Designing a nanobody against a LysR substrate-binding domain

The surface the binder covered lay on a LysR substrate-binding domain-containing protein from Rhodobacterales, where a short strand ran through a loop into a helix, with a second helix alongside. The binder was a 124-residue nanobody, and both chains are numbered sequentially, without an antibody numbering scheme. All structures and outcomes here were computed predictions, and none was tested at the bench.

Target: MSVEKVIDISISSNFHEFIPSAILRLQYIFPNIKIEVTAEGLTAFGTLEADVPKFEREVIYQIYREKIFHETLPLRQSLYQMLAL

Starting nanobody: QVQLVESGGGLVQAGGSLRLSCAASGRTDDISTQGWFRQAPGKEREFVAAISDEDDSTYYADSVKGRFTISRDNAKNTVYLQMNSLKPEDTAVYYCAANNSPVVIKSESYVDYWGQGTQVTVSS

Predicted complex (target, then binder):
Amino acid sequence: MSVEKVIDISISSNFHEFIPSAILRLQYIFPNIKIEVTAEGLTAFGTLEADVPKFEREVIYQIYREKIFHETLPLRQSLYQMLAL
Amino acid sequence: QVQLVESGGGLVQAGGSLRLSCAASGRTDDISTQGWFRQAPGKEREFVAAISDEDDSTYYADSVKGRFTISRDNAKNTVYLQMNSLKPEDTAVYYCAANNSPVVIKSESYVDYWGQGTQVTVSS
């Protein structure tokens, strides 16, 4: 008995590097959903539960959050180096 | 705020070609994916093609694969849809679409910005 597929989500290639980190948080938030990386984005499996639109919004949020965090780190590190002078 | 303006629609005979353009203006650096949807009379609006702004990866509906090509000109903030081997069933209003999220606009639920639409009519 294999798990039932819930959804395929295609993600723009420029966000693919953030998918693994986003999945860690998504699996915590949705513990009954297994998420696998695919060539186009991700696929979610699990029992059919209520809220596919909520899952979709959370995927978008977690990927975007990881990108923003990653993009702001060099600025924060640069500021610390400047202040050490 | 993003504004999308389509052009290039018209009347063409079956087997012919047409190129649609979609010019984007406003906060265009917020755009993540761009693409095209179409709506034939009496039908739901359907996905046609999309392109990712960063790496130009392309996505197509099965009904247009091999006949339509989406491309982008970064310098002009313009996306093109080259439509070849046109069929009467391609007759529709074609809408430019864009979003500001990581998800490719393969469903209109992922679209944040719409153009006004341009009519394409393919006669037999």

Each mutant was made from the best design so far, the reference, and compared with it. Edits always refer to the nanobody.

The first mutant carried Ser52→Thr in CDR2. The starting design had no dependable placement on the target, so the serine had no contacts to assign. The edit was predicted to enhance affinity and was kept. Thr52 lay against the target's Ser12, where its extra methyl group may have improved the fit.

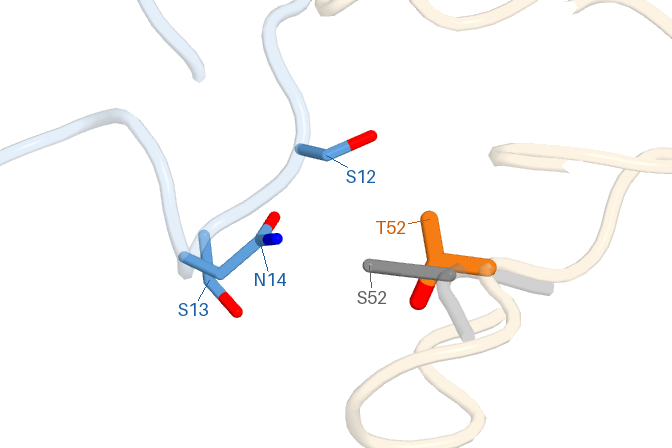
Ser52→Thr near target Ser12, Ser13 and Asn14, with the old side chain gray, the new one orange and target residues blue. The close-ups each come from a single predicted structure, whose polar contacts are dashed; a bond that most other predictions lack is treated as absent in the text.

Next came Asp29→Ser in CDR1 with Ser101→Gly and Tyr110→His in CDR3. Asp29 had no lasting contact, Ser101 touched the target's Ile60, and Tyr110 packed against and hydrogen-bonded to its Glu56. Of the two designs, the reference was the better predicted binder. The mutant could not be placed reliably. Glycine may have made the loop too flexible, but the edits could not be separated.

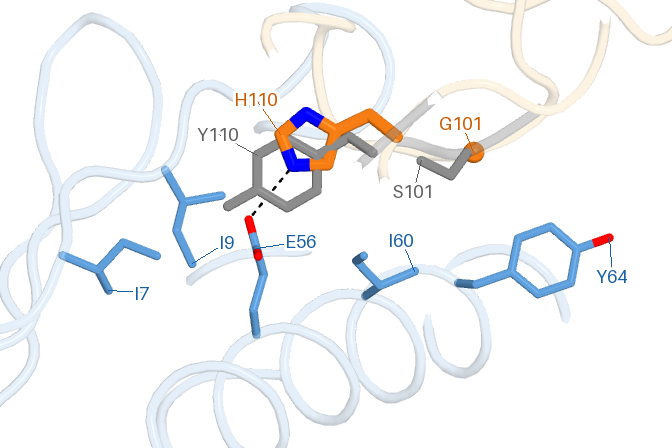
Tyr110→His and Ser101→Gly, with target Glu56, Ile60 and Tyr64.

Tyr110→Leu changed that same partner of the target's Glu56 on its own. It greatly tightened predicted binding and became the reference. Leucine kept the packing without the hydrogen bond, and the smaller side chain perhaps let the nanobody settle differently: Ser107 now bonded to Glu56, while Ser109 and Tyr59 reached the target's Pro53 and Ser10, respectively. Thr52 eased away from the target's Ser12, and Pro102 gave up a hydrogen bond to it.

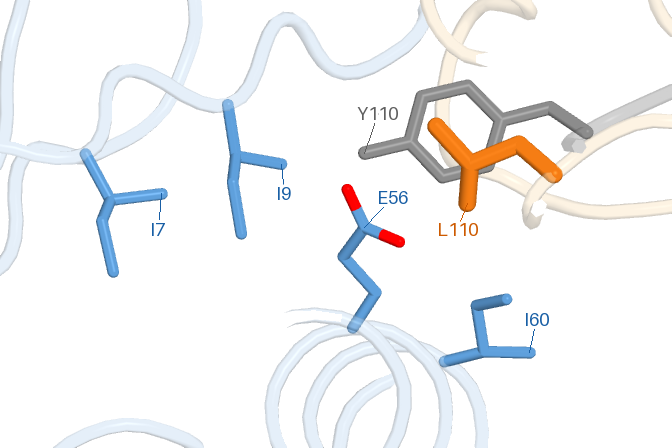
Tyr110→Leu, with target Ile7, Ile9, Glu56 and Ile60.

Asn100→Asp and Pro102→Arg were made together in CDR3. The backbone of Asn100 hydrogen-bonded to the target's Tyr64. Pro102 still paired main chain to main chain with the target's Ser12, and nestled among its Phe15, Ile60, Ile63 and Tyr64. In the model, the pair sharply reduced affinity and left no credible complex. A long, charged arginine would suit that hydrophobic pocket poorly, although the aspartate may have contributed.

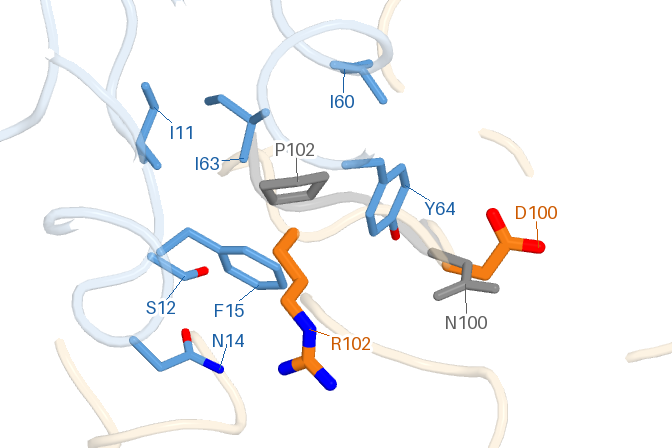
Pro102→Arg and Asn100→Asp laid onto the reference pose, with target Phe15, Ile60, Ile63 and Tyr64.

Val104→Lys altered a CDR3 residue that lay on the target's Ser10 and Ile11 and made a backbone-to-backbone hydrogen bond with Ser10. The reference was by far the better predicted binder, and the mutant's position was uncertain. Valine is branched at its beta carbon and favors an extended backbone, so it probably supported this strand-like pairing better than lysine could.

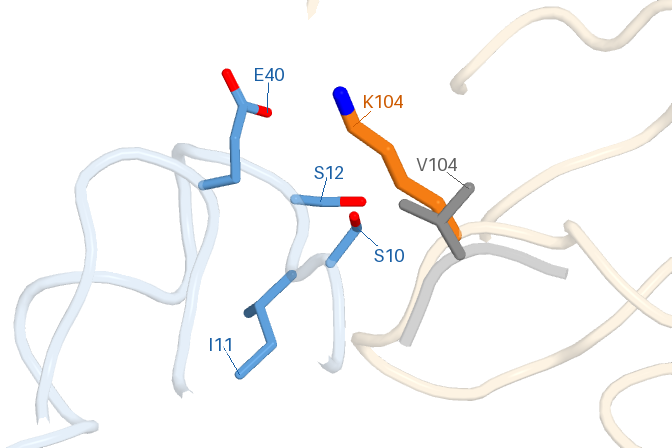
Val104→Lys, with target Ser10, Ile11, Ser12 and Glu40.

Next door, Val103→Ile lengthened a side chain resting on the target's Ile9 and Ile60. Engineered into the reference, it loosened predicted binding. The isoleucine kept both neighbors and also reached the target's Glu56 and Val59, so the contacts offered no explanation for the loss.

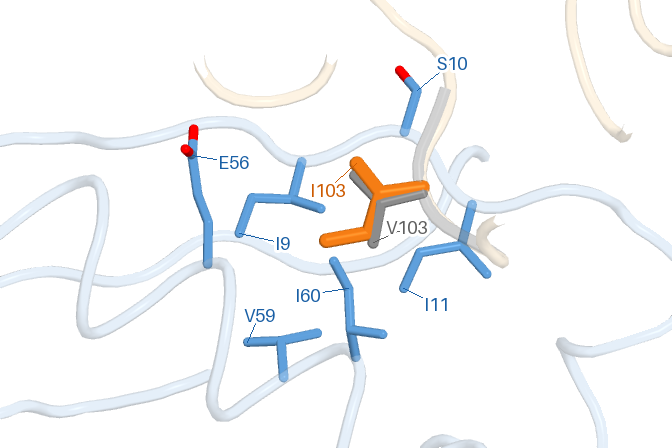
Val103→Ile, with target Ile9, Glu56, Val59 and Ile60.

The following mutant combined Glu54→Asn in CDR2 with Val104→Phe and Ser107→His. Glu54 hydrogen-bonded to the target's Ser13 and touched its Asn14, Val104 lay along the strand, and Ser107 bonded to the target's Glu56. Computed affinity fell steeply, and no convincing arrangement emerged. A bulky ring at 104 could have upset the strand pairing, but any of the three might have been responsible.

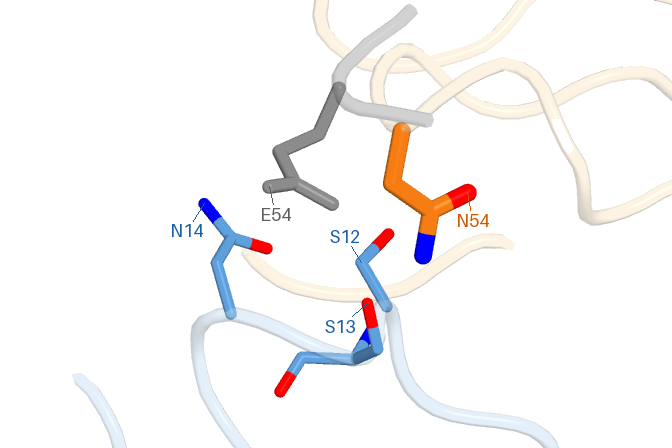
Glu54→Asn laid onto the reference pose, with target Ser12, Ser13 and Asn14.

Thr52→Gln was paired with Leu110→His. The threonine only grazed the target's Ser12, and the leucine rested on its Glu56. Between the two designs, the prediction strongly favored the reference. Yet Gln52 packed on Ser12 and bonded to the target's Ser13, His110 bonded to Glu56, and the nanobody's Ser32 and Pro102 gained bonds to Ser12. Meanwhile, its Tyr59, Ser101 and Ser107 lost their holds on Ser10, Ile60 and Glu56, respectively. The new polar contacts may have come at the expense of the overall fit.

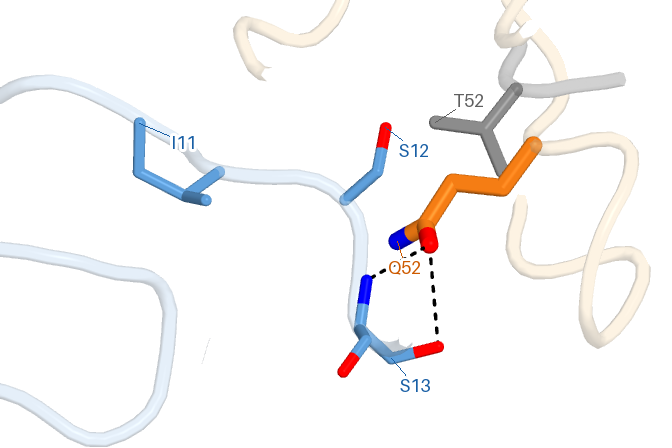
Thr52→Gln, with target Ile11, Ser12 and Ser13.

Ser32→Asp in CDR1 came with Glu54→Phe. Ser32 had no consistent partner, while Glu54 met the target's Ser13 and Asn14. Together the edits tightened predicted binding, and both were carried forward. Asp32 brushed the target's Ser12 and Tyr64, Phe54 gave up the hydrogen bond but stayed against Asn14, and Thr52 settled back onto Ser12. A flat ring can cover an amide well, though neither edit could be credited alone.

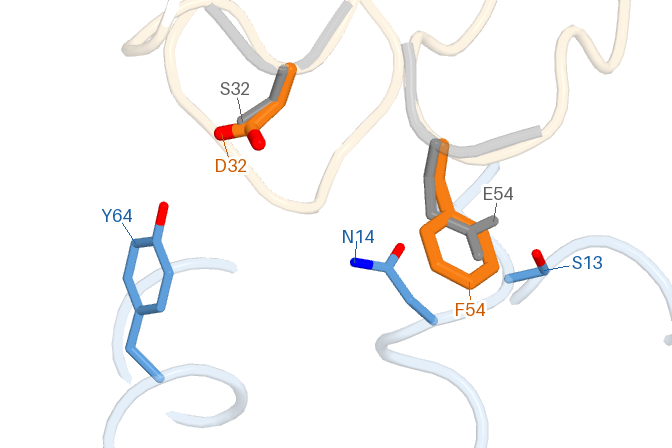
Glu54→Phe and Ser32→Asp, with target Ser13, Asn14 and Tyr64.

Phe54→Leu and Ser107→Asp then replaced the ring on the target's Asn14 and the hydroxyl bonded to its Glu56. This combination was predicted to cut affinity severely, with no trustworthy docking. Aspartate would put a negative charge beside the glutamate, a likely source of repulsion, and losing the ring may also have mattered.

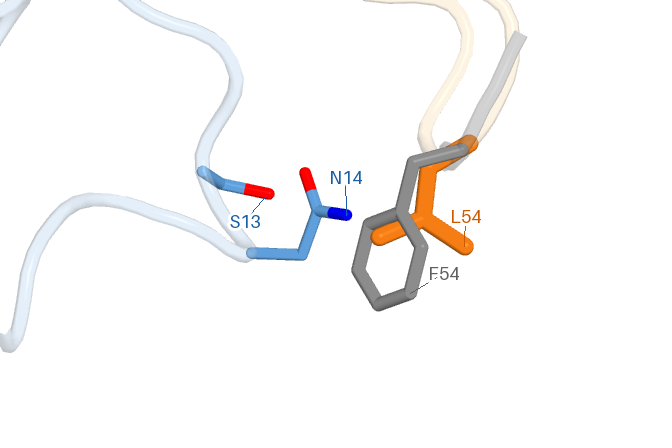
Phe54→Leu, with target Ser13 and Asn14.

Thr33→Val in CDR1 was combined with Phe54→Tyr. Thr33 made only glancing contact with the target's Ser12, and Phe54 covered its Asn14. The reference was the much stronger binder in the model, and the mutant found no settled position. One edit removed a hydroxyl and the other added one, and the contacts did not reveal why such modest changes cost so much.

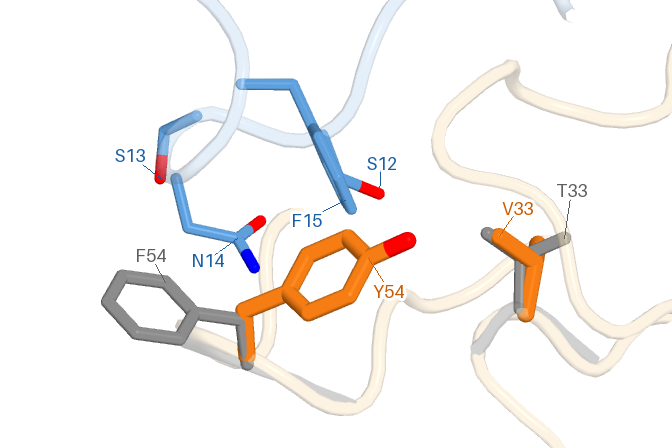
Phe54→Tyr and Thr33→Val laid onto the reference pose, with target Ser12, Ser13, Asn14 and Phe15.

Ser109→Arg changed a CDR3 residue that touched the target's Pro53 and by now hydrogen-bonded to its Glu56. It left predicted binding about the same and was not kept. Arginine stayed on Pro53 and formed a salt bridge with Glu56, but the nanobody's Ser107 lost its own bond to that glutamate. One interaction seemed simply to have replaced another.

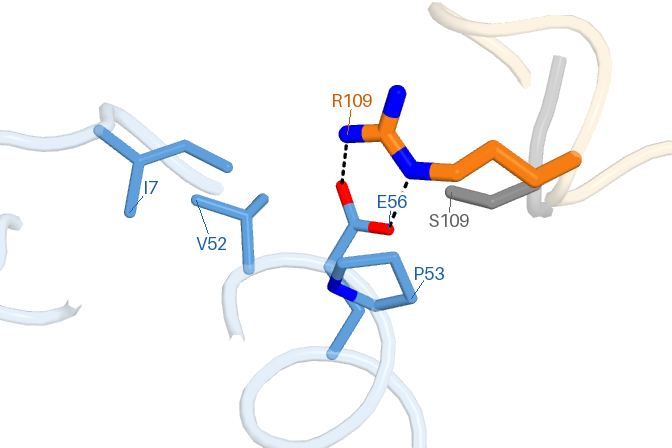
Ser109→Arg, with target Val52, Pro53 and Glu56.

Asp29→Ser returned, this time with Asn100→Pro. Asp29 still lacked a steady contact, and Asn100 now only skimmed the target's Tyr64. The result was a large drop in predicted affinity and a complex too uncertain to interpret. Proline might have distorted the start of CDR3, though a role for Asp29 could not be excluded.

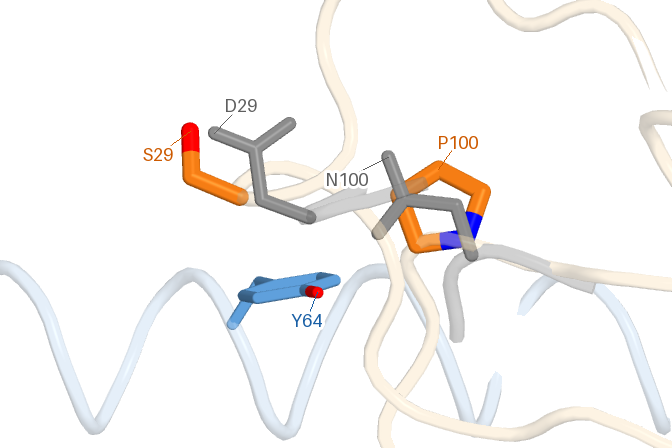
Asn100→Pro and Asp29→Ser, with target Tyr64.

Val104→Asn put a small polar residue in place of the valine lying along the target's Ser10 and Ile11. The reference was predicted to bind far better, and the mutant had no reliable binding mode. Like the lysine and phenylalanine tried here, asparagine lacks beta branching, which again suggested that valine's compact, strand-favoring shape mattered.

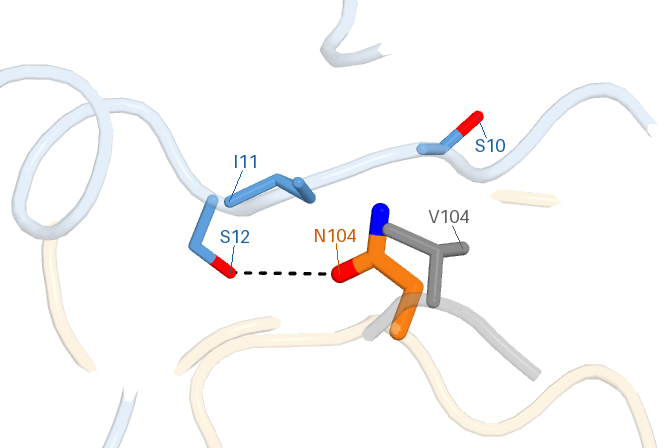
Val104→Asn, with target Ser10, Ile11 and Ser12.

Three CDR3 edits were then combined: Val103→Ile, Ser109→Arg and Leu110→His. Val103 sat on the target's Ile9 and Ile60, Ser109 met its Pro53 and Glu56, and Leu110 leaned on Glu56. The set tightened predicted binding and became the reference. Ile103 added packing against Glu56, Arg109 formed a salt bridge with it, and His110 hydrogen-bonded to it, while Ser107 let go. The nanobody's Lys106 also gained a salt bridge with the target's Glu40. Ile103 alone had been unfavorable, Arg109 alone neutral, and His110 had appeared only in poorer mutants. The benefit therefore probably depended on the combination, or on the edits adopted in between.

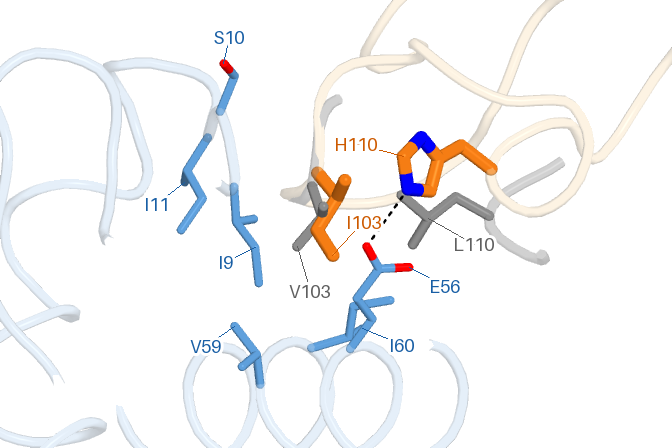
Val103→Ile and Leu110→His, with target Ile9, Glu56, Val59 and Ile60.

Back in CDR2, Phe54→Trp and Asp55→Leu changed the ring on the target's Asn14 and a carboxylate hydrogen-bonded to its Ser13. The pair lowered modelled affinity. Tryptophan spread across both target residues, but leucine could not keep the bond and hardly reached Ser13, and the nanobody's Tyr59 came off the target's Ser10. The wider ring apparently did not make up for those losses.

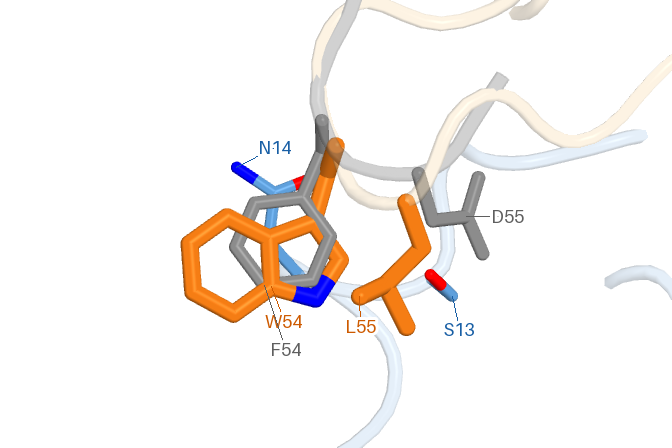
Phe54→Trp and Asp55→Leu, with target Ser13 and Asn14.

Pro102→Met replaced the proline seated among the target's Phe15, Ile60, Ile63 and Tyr64. The better predicted binder was the reference. Methionine kept those contacts and the backbone bond to the target's Ser12, and even reached its Ile11, but the nanobody's Tyr59 again left Ser10. As with arginine here, a long, flexible side chain may have been a poor substitute for a ring that held the loop in shape.

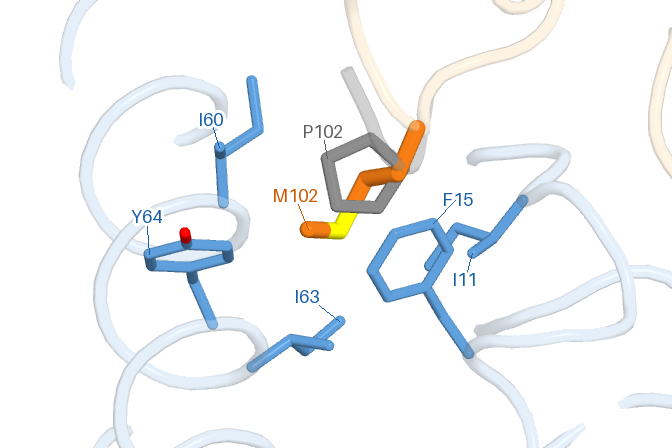
Pro102→Met, with target Ile11, Phe15, Ile60, Ile63 and Tyr64.

The best design overall thus carried Ser32→Asp, Ser52→Thr, Glu54→Phe, Val103→Ile, Ser109→Arg and Tyr110→His, the last by way of leucine. It was predicted to bind far better than the starting nanobody, with a confidently modelled interface.

Final nanobody: QVQLVESGGGLVQAGGSLRLSCAASGRTDDIDTQGWFRQAPGKEREFVAAITDFDDSTYYADSVKGRFTISRDNAKNTVYLQMNSLKPEDTAVYYCAANNSPIVIKSERHVDYWGQGTQVTVSS

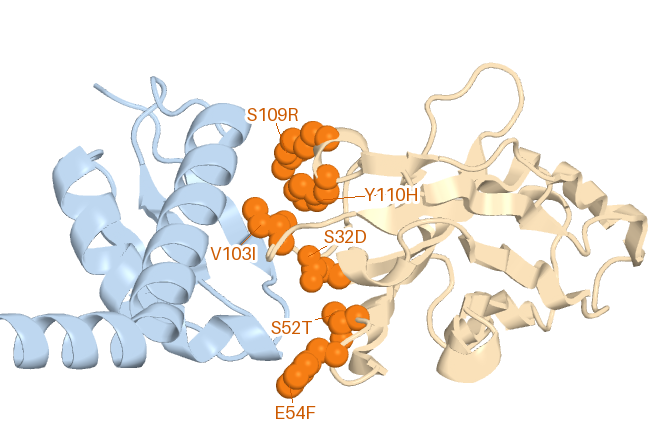
The final complex, with the target pale blue, the nanobody pale orange and side chains that differ from the start as orange spheres.

Above all, the predictions favored a CDR3 whose backbone paired with the target's Ser10 and Ser12, with a rigid proline at 102 in the hydrophobic pocket and a compact valine at 104 on the strand. Between them, a branched hydrophobic residue at 103 covered the target's Ile9 and Ile60. The target's acidic residues suited positive or hydrogen-bonding partners, with Arg109 and His110 at Glu56 and Lys106 at Glu40, although Ile103, Arg109 and His110 paid off only as a set. In CDR2, the favored arrangement put Thr52, Phe54, Asp55 and Tyr59 on the target's Ser12, Asn14, Ser13 and Ser10, respectively.

The predictions argued against long side chains at 102 and against the charged, polar and bulky replacements tried at 104. Less firmly, since other edits came with them, they disfavored an acid beside the target's Glu56, proline at 100 and replacing Phe54. Extra contacts were a poor guide by themselves, because several mutants touched more of the target and were still predicted to bind less well.